# Designing a minibinder for a bacterial multi-ubiquitin domain protein

The target is a multi-ubiquitin domain-containing protein from Pseudomonadota, and the sequence used here may represent just one of its domains. The binder is a 68-residue miniprotein with three helices.

Target sequence: MGDKQNGHQETYFFFVGGKKYETDQPVLTGLQIKARVADWDSSHDLVLEGRGNDPDRLIGDDERVPLDKDKGPLRFSSAPKASFG

Starting binder sequence: PRLSALQTRNLNYLYHKGETQGEPAARRSFEKYIRQSRKDGVSPAILRALRAEFARLMRILAAKLAAQ

In silico complex, binder last:
């Protein structure tokens, strides 16, 4: 009788670069999020895109990120660690 | 005043956002970053430096796009 279904475990969703990912973990670190992206370039930062008045935020490898669903799945992007000047 | 390494990384990210999503998107994100920086107690002198550096980066971006 497979695990049902209902209320046994929760599925959490997030996006990286517009692509949807799923997990049964309510919290992932920045490193764990990067690990889900097959071609993650180590020269890039993980960015949590801000909602409303919240700024976009660089996410450290050890930083724990709750996958809160109050306002929909979190959206991440990658950005190169370029410097200018 | 000198910007910290983290502040510089954040401005580099905003330059990248301008490259991929356009300067208006970068400016909207920059204003949120400045607002949060002020709330976090960043000094007015450093806030002015952040604004000056962002403006410089946006001029570089505009020149890059015009050369393409």

The site combines strand residues of the target (Asp45, Val47 and Ser77 through Pro80) with two loop stretches, one from Gly50 to Leu58 and the other from Lys81 to Phe84. In the starting design, the binder's first helix lies across the strand residues and reaches both loops. Its second helix meets the Gly50–Leu58 loop, and its third contributes Leu57, which rests against target Phe84.

Every structure and outcome here reflects a computer model's view of the interface, not a laboratory measurement. Each candidate is made from the running best and compared with it, and all replacements are in the binder.

## The two loops and the strands between them

The first candidate, Y15T+K32N, comes out behind the starting design in the prediction. Binder Tyr15 originally lies against target Phe84. Binder Lys32 hydrogen-bonds to the backbone of target Gly52 and Asp54 while packing along Asn53, Asp54 and Pro55. The variant has no reliable placement on the target, so its new contacts cannot be read. Both replacements shorten a side chain, and either could leave its loop out of reach.

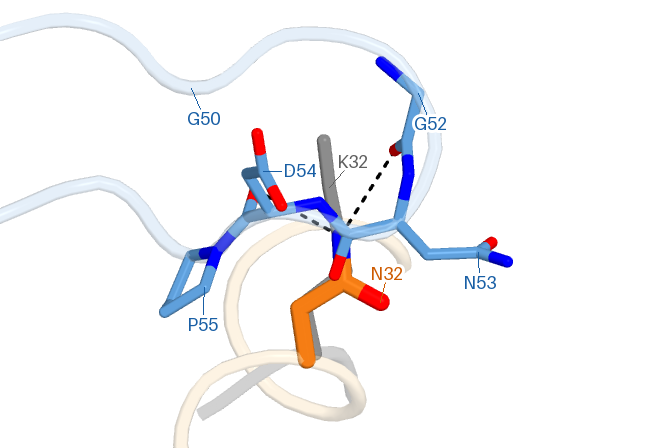
K32N beside target Gly52, Asn53, Asp54 and Pro55, with the old side chain in gray, the new one in orange and target residues in blue. These views use one predicted model apiece and draw its polar contacts as dashes; the text follows the consensus of the predictions, so the two can differ.

R9K is predicted to bind worse. Binder Arg9 forms a salt bridge with target Asp45, although it also sits near the like charge of target Lys81. Lysine keeps the positive charge, yet the model no longer settles on a binding arrangement. Charge alone therefore seems insufficient, and arginine's longer reach and broad guanidinium group may be what suits Asp45.

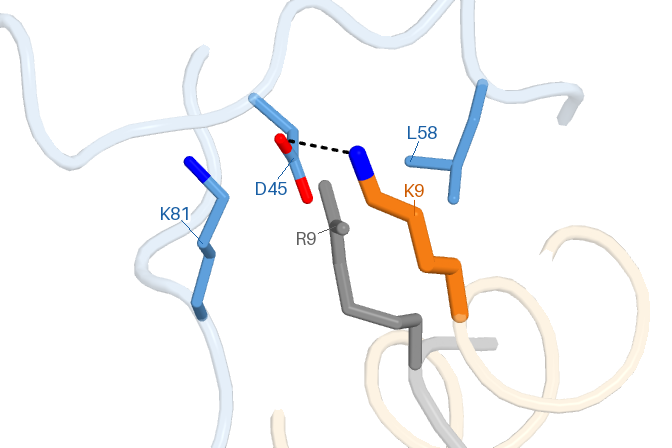
R9K with target Asp45, Leu58 and Lys81.

The calculation disfavors Y13F+R56Y. Binder Tyr13 packs against target Val47, Asp56 and Ala79 and hydrogen-bonds to Asp56, whereas binder Arg56, on the third helix, only grazes target Phe84 and Gly85. The variant's position on the target is uncertain. Phenylalanine keeps the ring but lacks the hydroxyl, making the lost hydrogen bond a plausible cause, though the second replacement may also contribute.

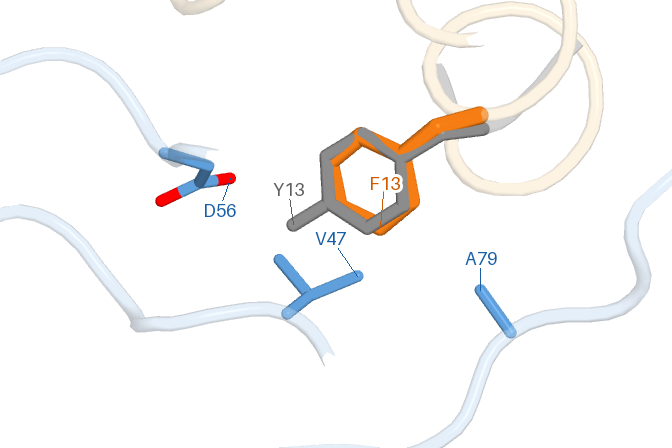
Y13F with target Val47, Asp56 and Ala79.

K32R+Y33L is predicted to be deleterious. It alters the binder lysine that holds the backbone of target Gly52 and Asp54, along with a neighboring tyrosine that just brushes target Pro55. No dependable complex emerges. Arginine's wide, flat tip may fit this loop less well than lysine's compact amino group, but the loss of the Tyr33 ring cannot be excluded.

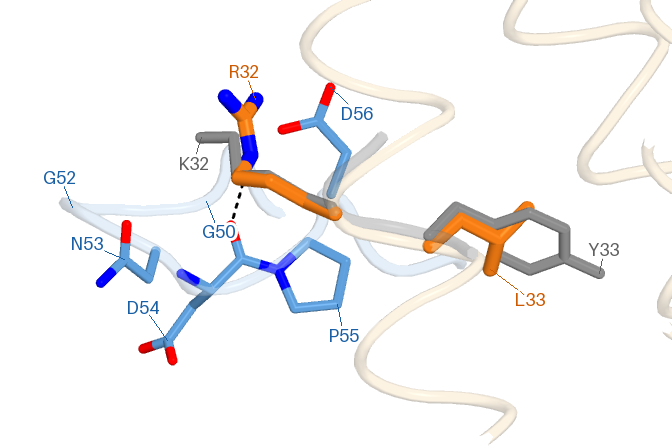
K32R and Y33L beside the target loop from Gly50 to Asp56.

## Around target Asp56 and Leu58

N10F is predicted to bind better and becomes the running best. Binder Asn10 packs against target Leu58, while the new phenylalanine lies against target Asp56. A ring offers a larger nonpolar surface than a small amide, and it probably covers this part of the loop more fully. Because the replacement is made alone, the gain can be assigned to it.

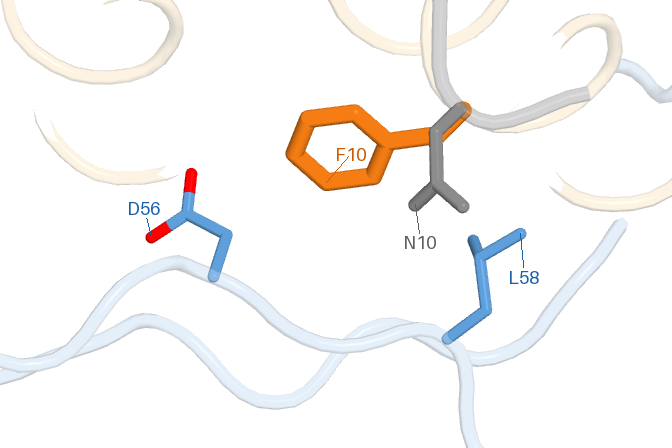
N10F with target Asp56 and Leu58.

I34M is neutral in the prediction and is not carried forward. Neither isoleucine nor methionine at this position on the binder's second helix makes lasting contact with the target, so exchanging one hydrophobic residue for another has little apparent effect.

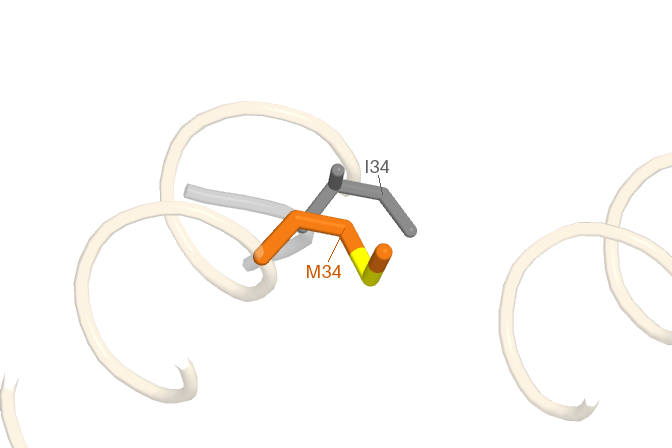
I34M, with no target residue near enough to be drawn.

Y13R comes out far behind in the prediction. In the running best, binder Tyr13 touches target Val47, Asp56, Leu58 and Ala79 and keeps its hydrogen bond to Asp56. With arginine, the model cannot place the binder with confidence. A positive charge might seem a good partner for Asp56, but much of the surrounding surface is nonpolar. Together with the earlier phenylalanine variant, this suggests that the position needs both a ring for packing and a hydroxyl for hydrogen bonding.

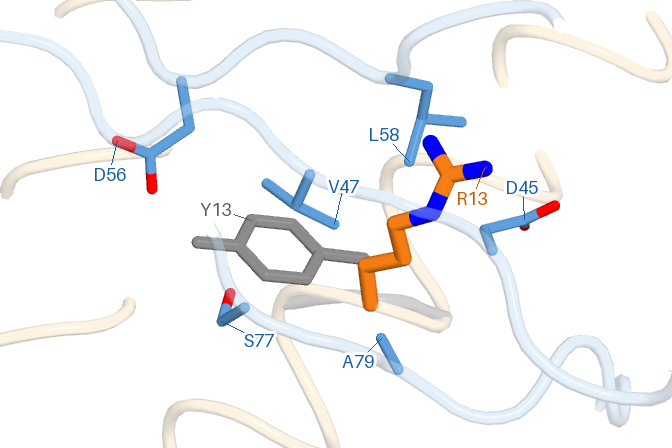
Y13R laid onto the earlier design's pose, with target Asp45, Val47, Asp56, Leu58 and Ala79.

S29L+K32F is strongly disfavored by the calculation. Binder Ser29 hydrogen-bonds to target Asp56, and binder Lys32 to the backbone of the same loop. Neither new side chain can make such bonds, and the binding arrangement becomes unresolved. Leucine may crowd Asp56, phenylalanine may leave the loop backbone without a partner, or both may happen.

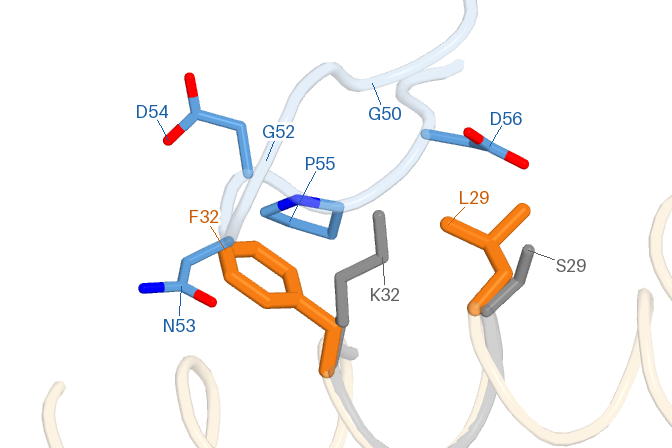
K32F and S29L laid onto the earlier design's pose, beside the target loop from Gly50 to Asp56.

## The first helix and its neighbors on the target

F10R+N12W is predicted to bind much worse. Before the change, binder Phe10 rests on target Asp56, and binder Asn12 on target Ala82 and Phe84. Afterward there is no trustworthy model of the complex. Arginine gives up the aromatic surface at position 10 and brings a positive charge near target Arg57, while tryptophan adds considerable bulk beside the other loop. This pair does not separate the two effects.

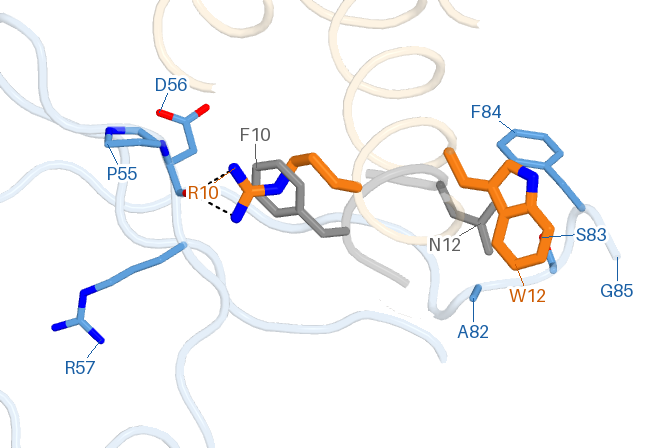
F10R and N12W with target Pro55, Asp56, Arg57, Ala82 and Phe84.

F10I+H16L falls behind the running best in the prediction. Binder Ile10 packs against target Arg57 and Leu58 instead of Asp56. Binder Leu16 keeps the histidine's contact with target Pro80 but not the one with Ala79. Elsewhere, binder Leu6 and Arg9 gain contact with target Leu58, and binder Tyr13 loses its hydrogen bond to Asp56. The helix appears to shift toward Leu58, and the added packing does not seem to repay what is lost at Asp56 and Ala79.

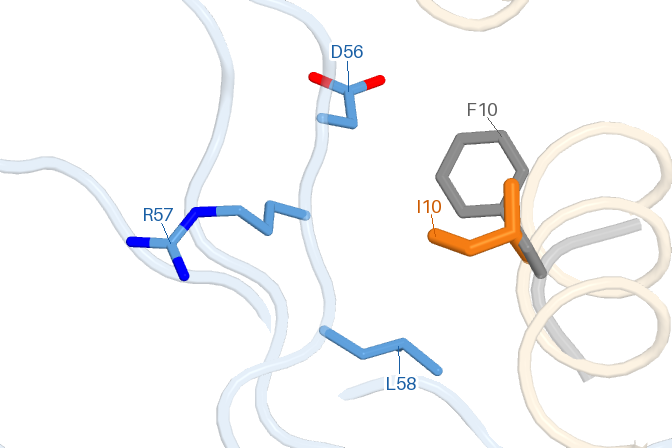
F10I with target Asp56, Arg57 and Leu58.

The single replacement R9T is predicted to be deleterious. Binder Thr9 packs against target Leu58, but it is short and uncharged, and the salt bridge to target Asp45 disappears. Since lysine also fares worse here, the likely preference is for arginine's particular way of pairing with Asp45.

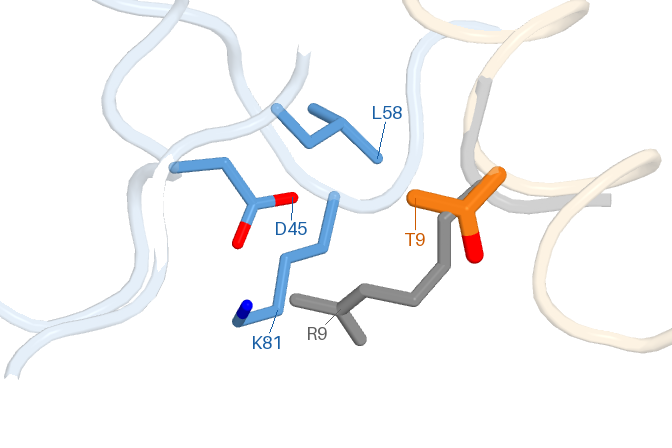
R9T with target Asp45, Leu58 and Lys81.

## The acidic loop at target Asp54 and Asp56

K17D+K32R is predicted to bind far worse. Binder Lys17 forms a salt bridge with target Asp56, and an aspartate would replace that attraction with a like charge. Binder Lys32, which bonds to the loop backbone, again becomes arginine. The model finds no convincing way to dock the variant. Charge repulsion is a reasonable explanation, but K32R has already appeared in a disfavored pair and may share responsibility.

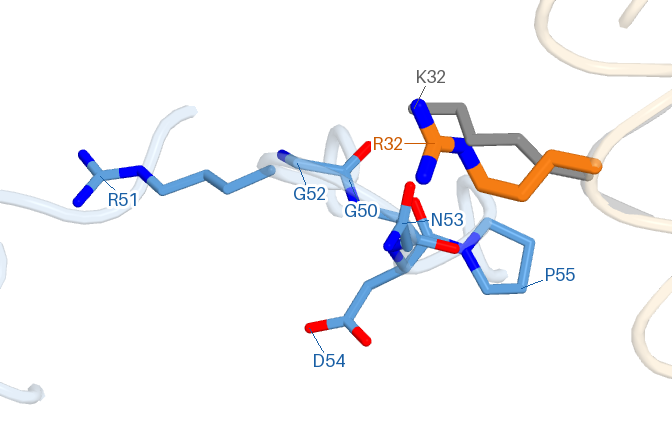
K32R laid onto the earlier design's pose, beside target Gly50 through Pro55.

The calculation strongly disfavors K32F+Y33R. The candidate gives up binder Lys32's hydrogen bonds to target Gly52 and Asp54 and replaces the tyrosine at the edge of target Pro55, leaving no well-defined complex. Asparagine, arginine and phenylalanine at position 32 have all accompanied a setback. None is tested alone, but the pattern suggests that lysine's slender chain and terminal amino group suit this loop especially well.

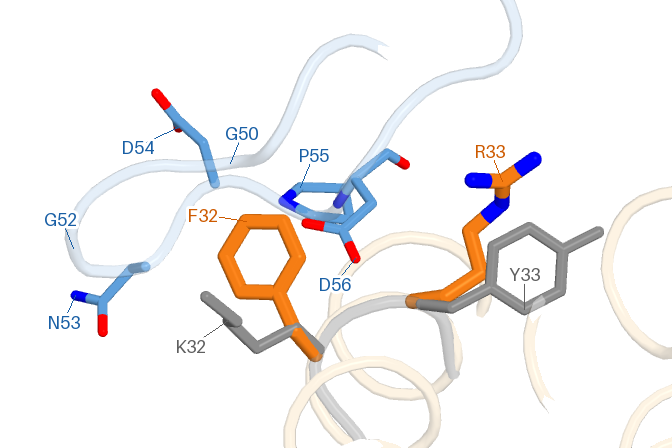
K32F and Y33R laid onto the earlier design's pose, beside the target loop from Gly50 to Asp56.

L6M+S29A comes out ahead in the prediction, and both replacements join N10F in the running best. Binder Leu6 has no consistent target contact, whereas the flexible Met6 reaches target Leu58. Binder Phe10 now packs against Leu58 as well. Binder Ala29 gives up the serine's hydrogen bond and only skims target Asp56. Better coverage of the nonpolar Leu58 may explain the gain, although neither replacement is isolated. The Ser29 hydrogen bond is evidently dispensable in this setting.

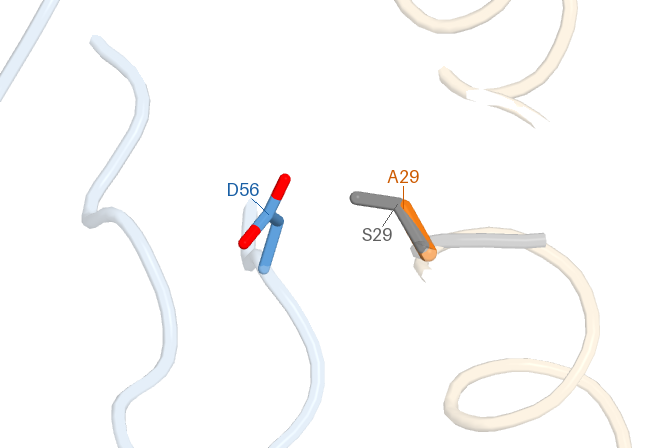
S29A with target Asp56.

## The periphery and the Ala79–Phe84 stretch

A5E+I46M is favored by the calculation and becomes the running best. Binder position 5 lies on the first helix and position 46 on the third, and neither makes sustained contact with the target before or after the change. The contacts do not explain this gain. An effect on the binder's own fold is possible, but remains a guess.

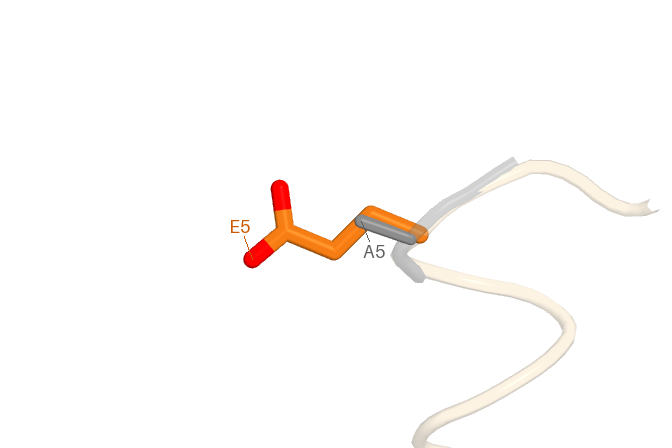
A5E, with no target residue close enough to be shown.

L3F+H16F is predicted to bind about as well as the running best and is not kept. Binder position 3, in a loop, stays clear of the target. Binder Phe16 packs against target Ala79 and Pro80 just as histidine does. The earlier Leu16 variant loses Ala79, so a flat ring may be what spans these two residues, though both comparisons involve a second replacement.

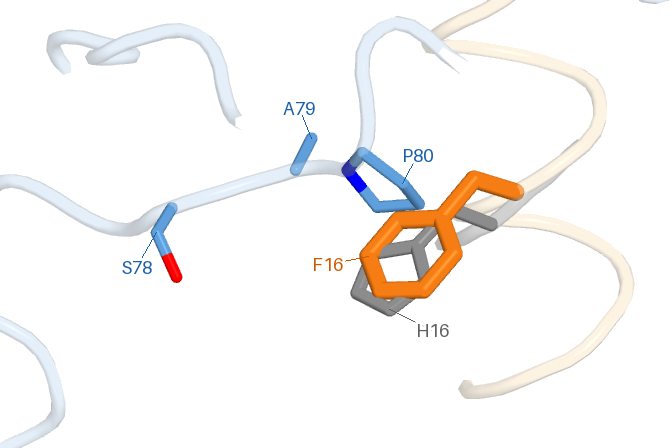
H16F with target Ser78, Ala79 and Pro80.

L3P+A52R leaves the prediction essentially unchanged, so the running best stands. Neither the binder's loop position 3 nor position 52 on its third helix engages the target with the old or the new residue. That probably explains why such different side chains are tolerated.

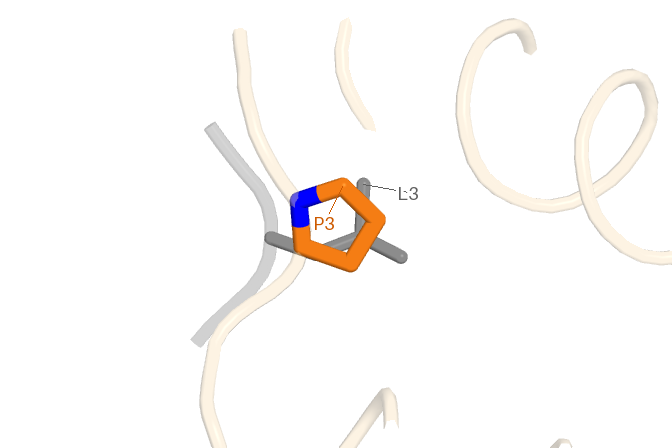
L3P, with no target residue within drawing distance.

N12W+R56Y is predicted to bind worse. In the running best, binder Asn12 hydrogen-bonds to the backbone of target Lys81 and packs against Phe84. Tryptophan keeps the Phe84 contact but loses the hydrogen bond, and binder Tyr15 no longer packs against Phe84. Binder Tyr56 also loses the arginine's faint contact with that residue. The bulky indole may disturb the way the binder surrounds Phe84, but both replacements have appeared only in disfavored pairs, so the cause remains uncertain.

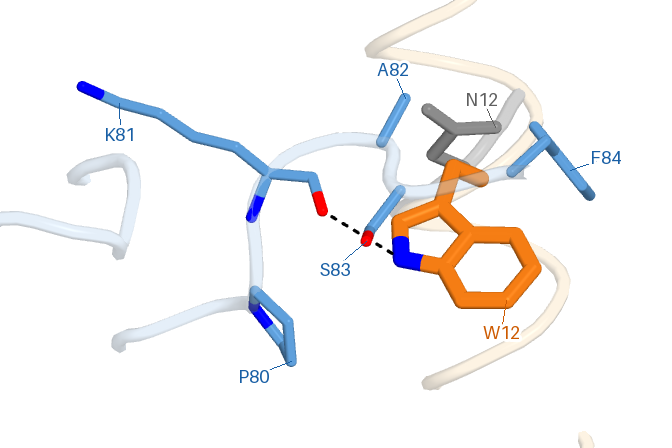
N12W with target Pro80, Lys81, Ala82, Ser83 and Phe84.

## The resulting design

The best design overall carries A5E+L6M+N10F+S29A+I46M. It comes out far ahead of the starting design in the prediction, and its interface is modelled with confidence.

Final binder sequence: PRLSEMQTRFLNYLYHKGETQGEPAARRAFEKYIRQSRKDGVSPAMLRALRAEFARLMRILAAKLAAQ

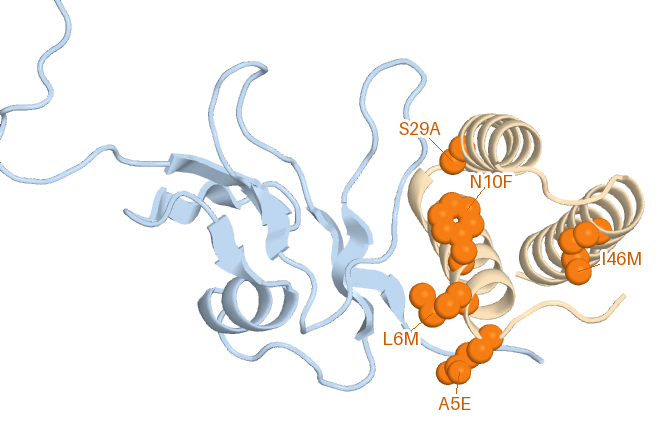
The whole final complex, with the target in pale blue, the binder in pale orange and side chains that differ from the start as orange spheres.

## What this target wants from a binder

The predictions favor a first helix that combines nonpolar packing with well-placed polar groups. Binder Tyr13 is central, with its ring over target Val47 and Ala79 and a hydrogen bond to Asp56. Binder position 9 favors arginine for target Asp45, and position 10 favors phenylalanine against Asp56 and Leu58, with Met6 adding cover on Leu58. Each of positions 9, 10 and 13 has a single-replacement comparison behind it.

Evidence from paired replacements supports keeping binder Lys17 opposite target Asp56 and binder Lys32 against the backbone of Gly52 and Asp54. Binder Gln36 packs on target Pro55 but is untested, and position 29 accommodates a small residue, either serine or alanine. On the other side of the site, the predictions favor a histidine or phenylalanine ring at binder position 16 over target Ala79 and Pro80. They also favor a compact Asn12 at the backbone of target Lys81, with binder Tyr15 and the untested Leu57 against target Phe84.

The calculations argue against treating lysine and arginine as interchangeable, replacing Tyr13, placing an acid opposite target Asp56, or adding bulk at binder positions 12 and 29. Binder positions 3, 34 and 52 tolerate the replacements tried, while Glu5 and Met46 are favored as a pair for reasons the interface does not reveal.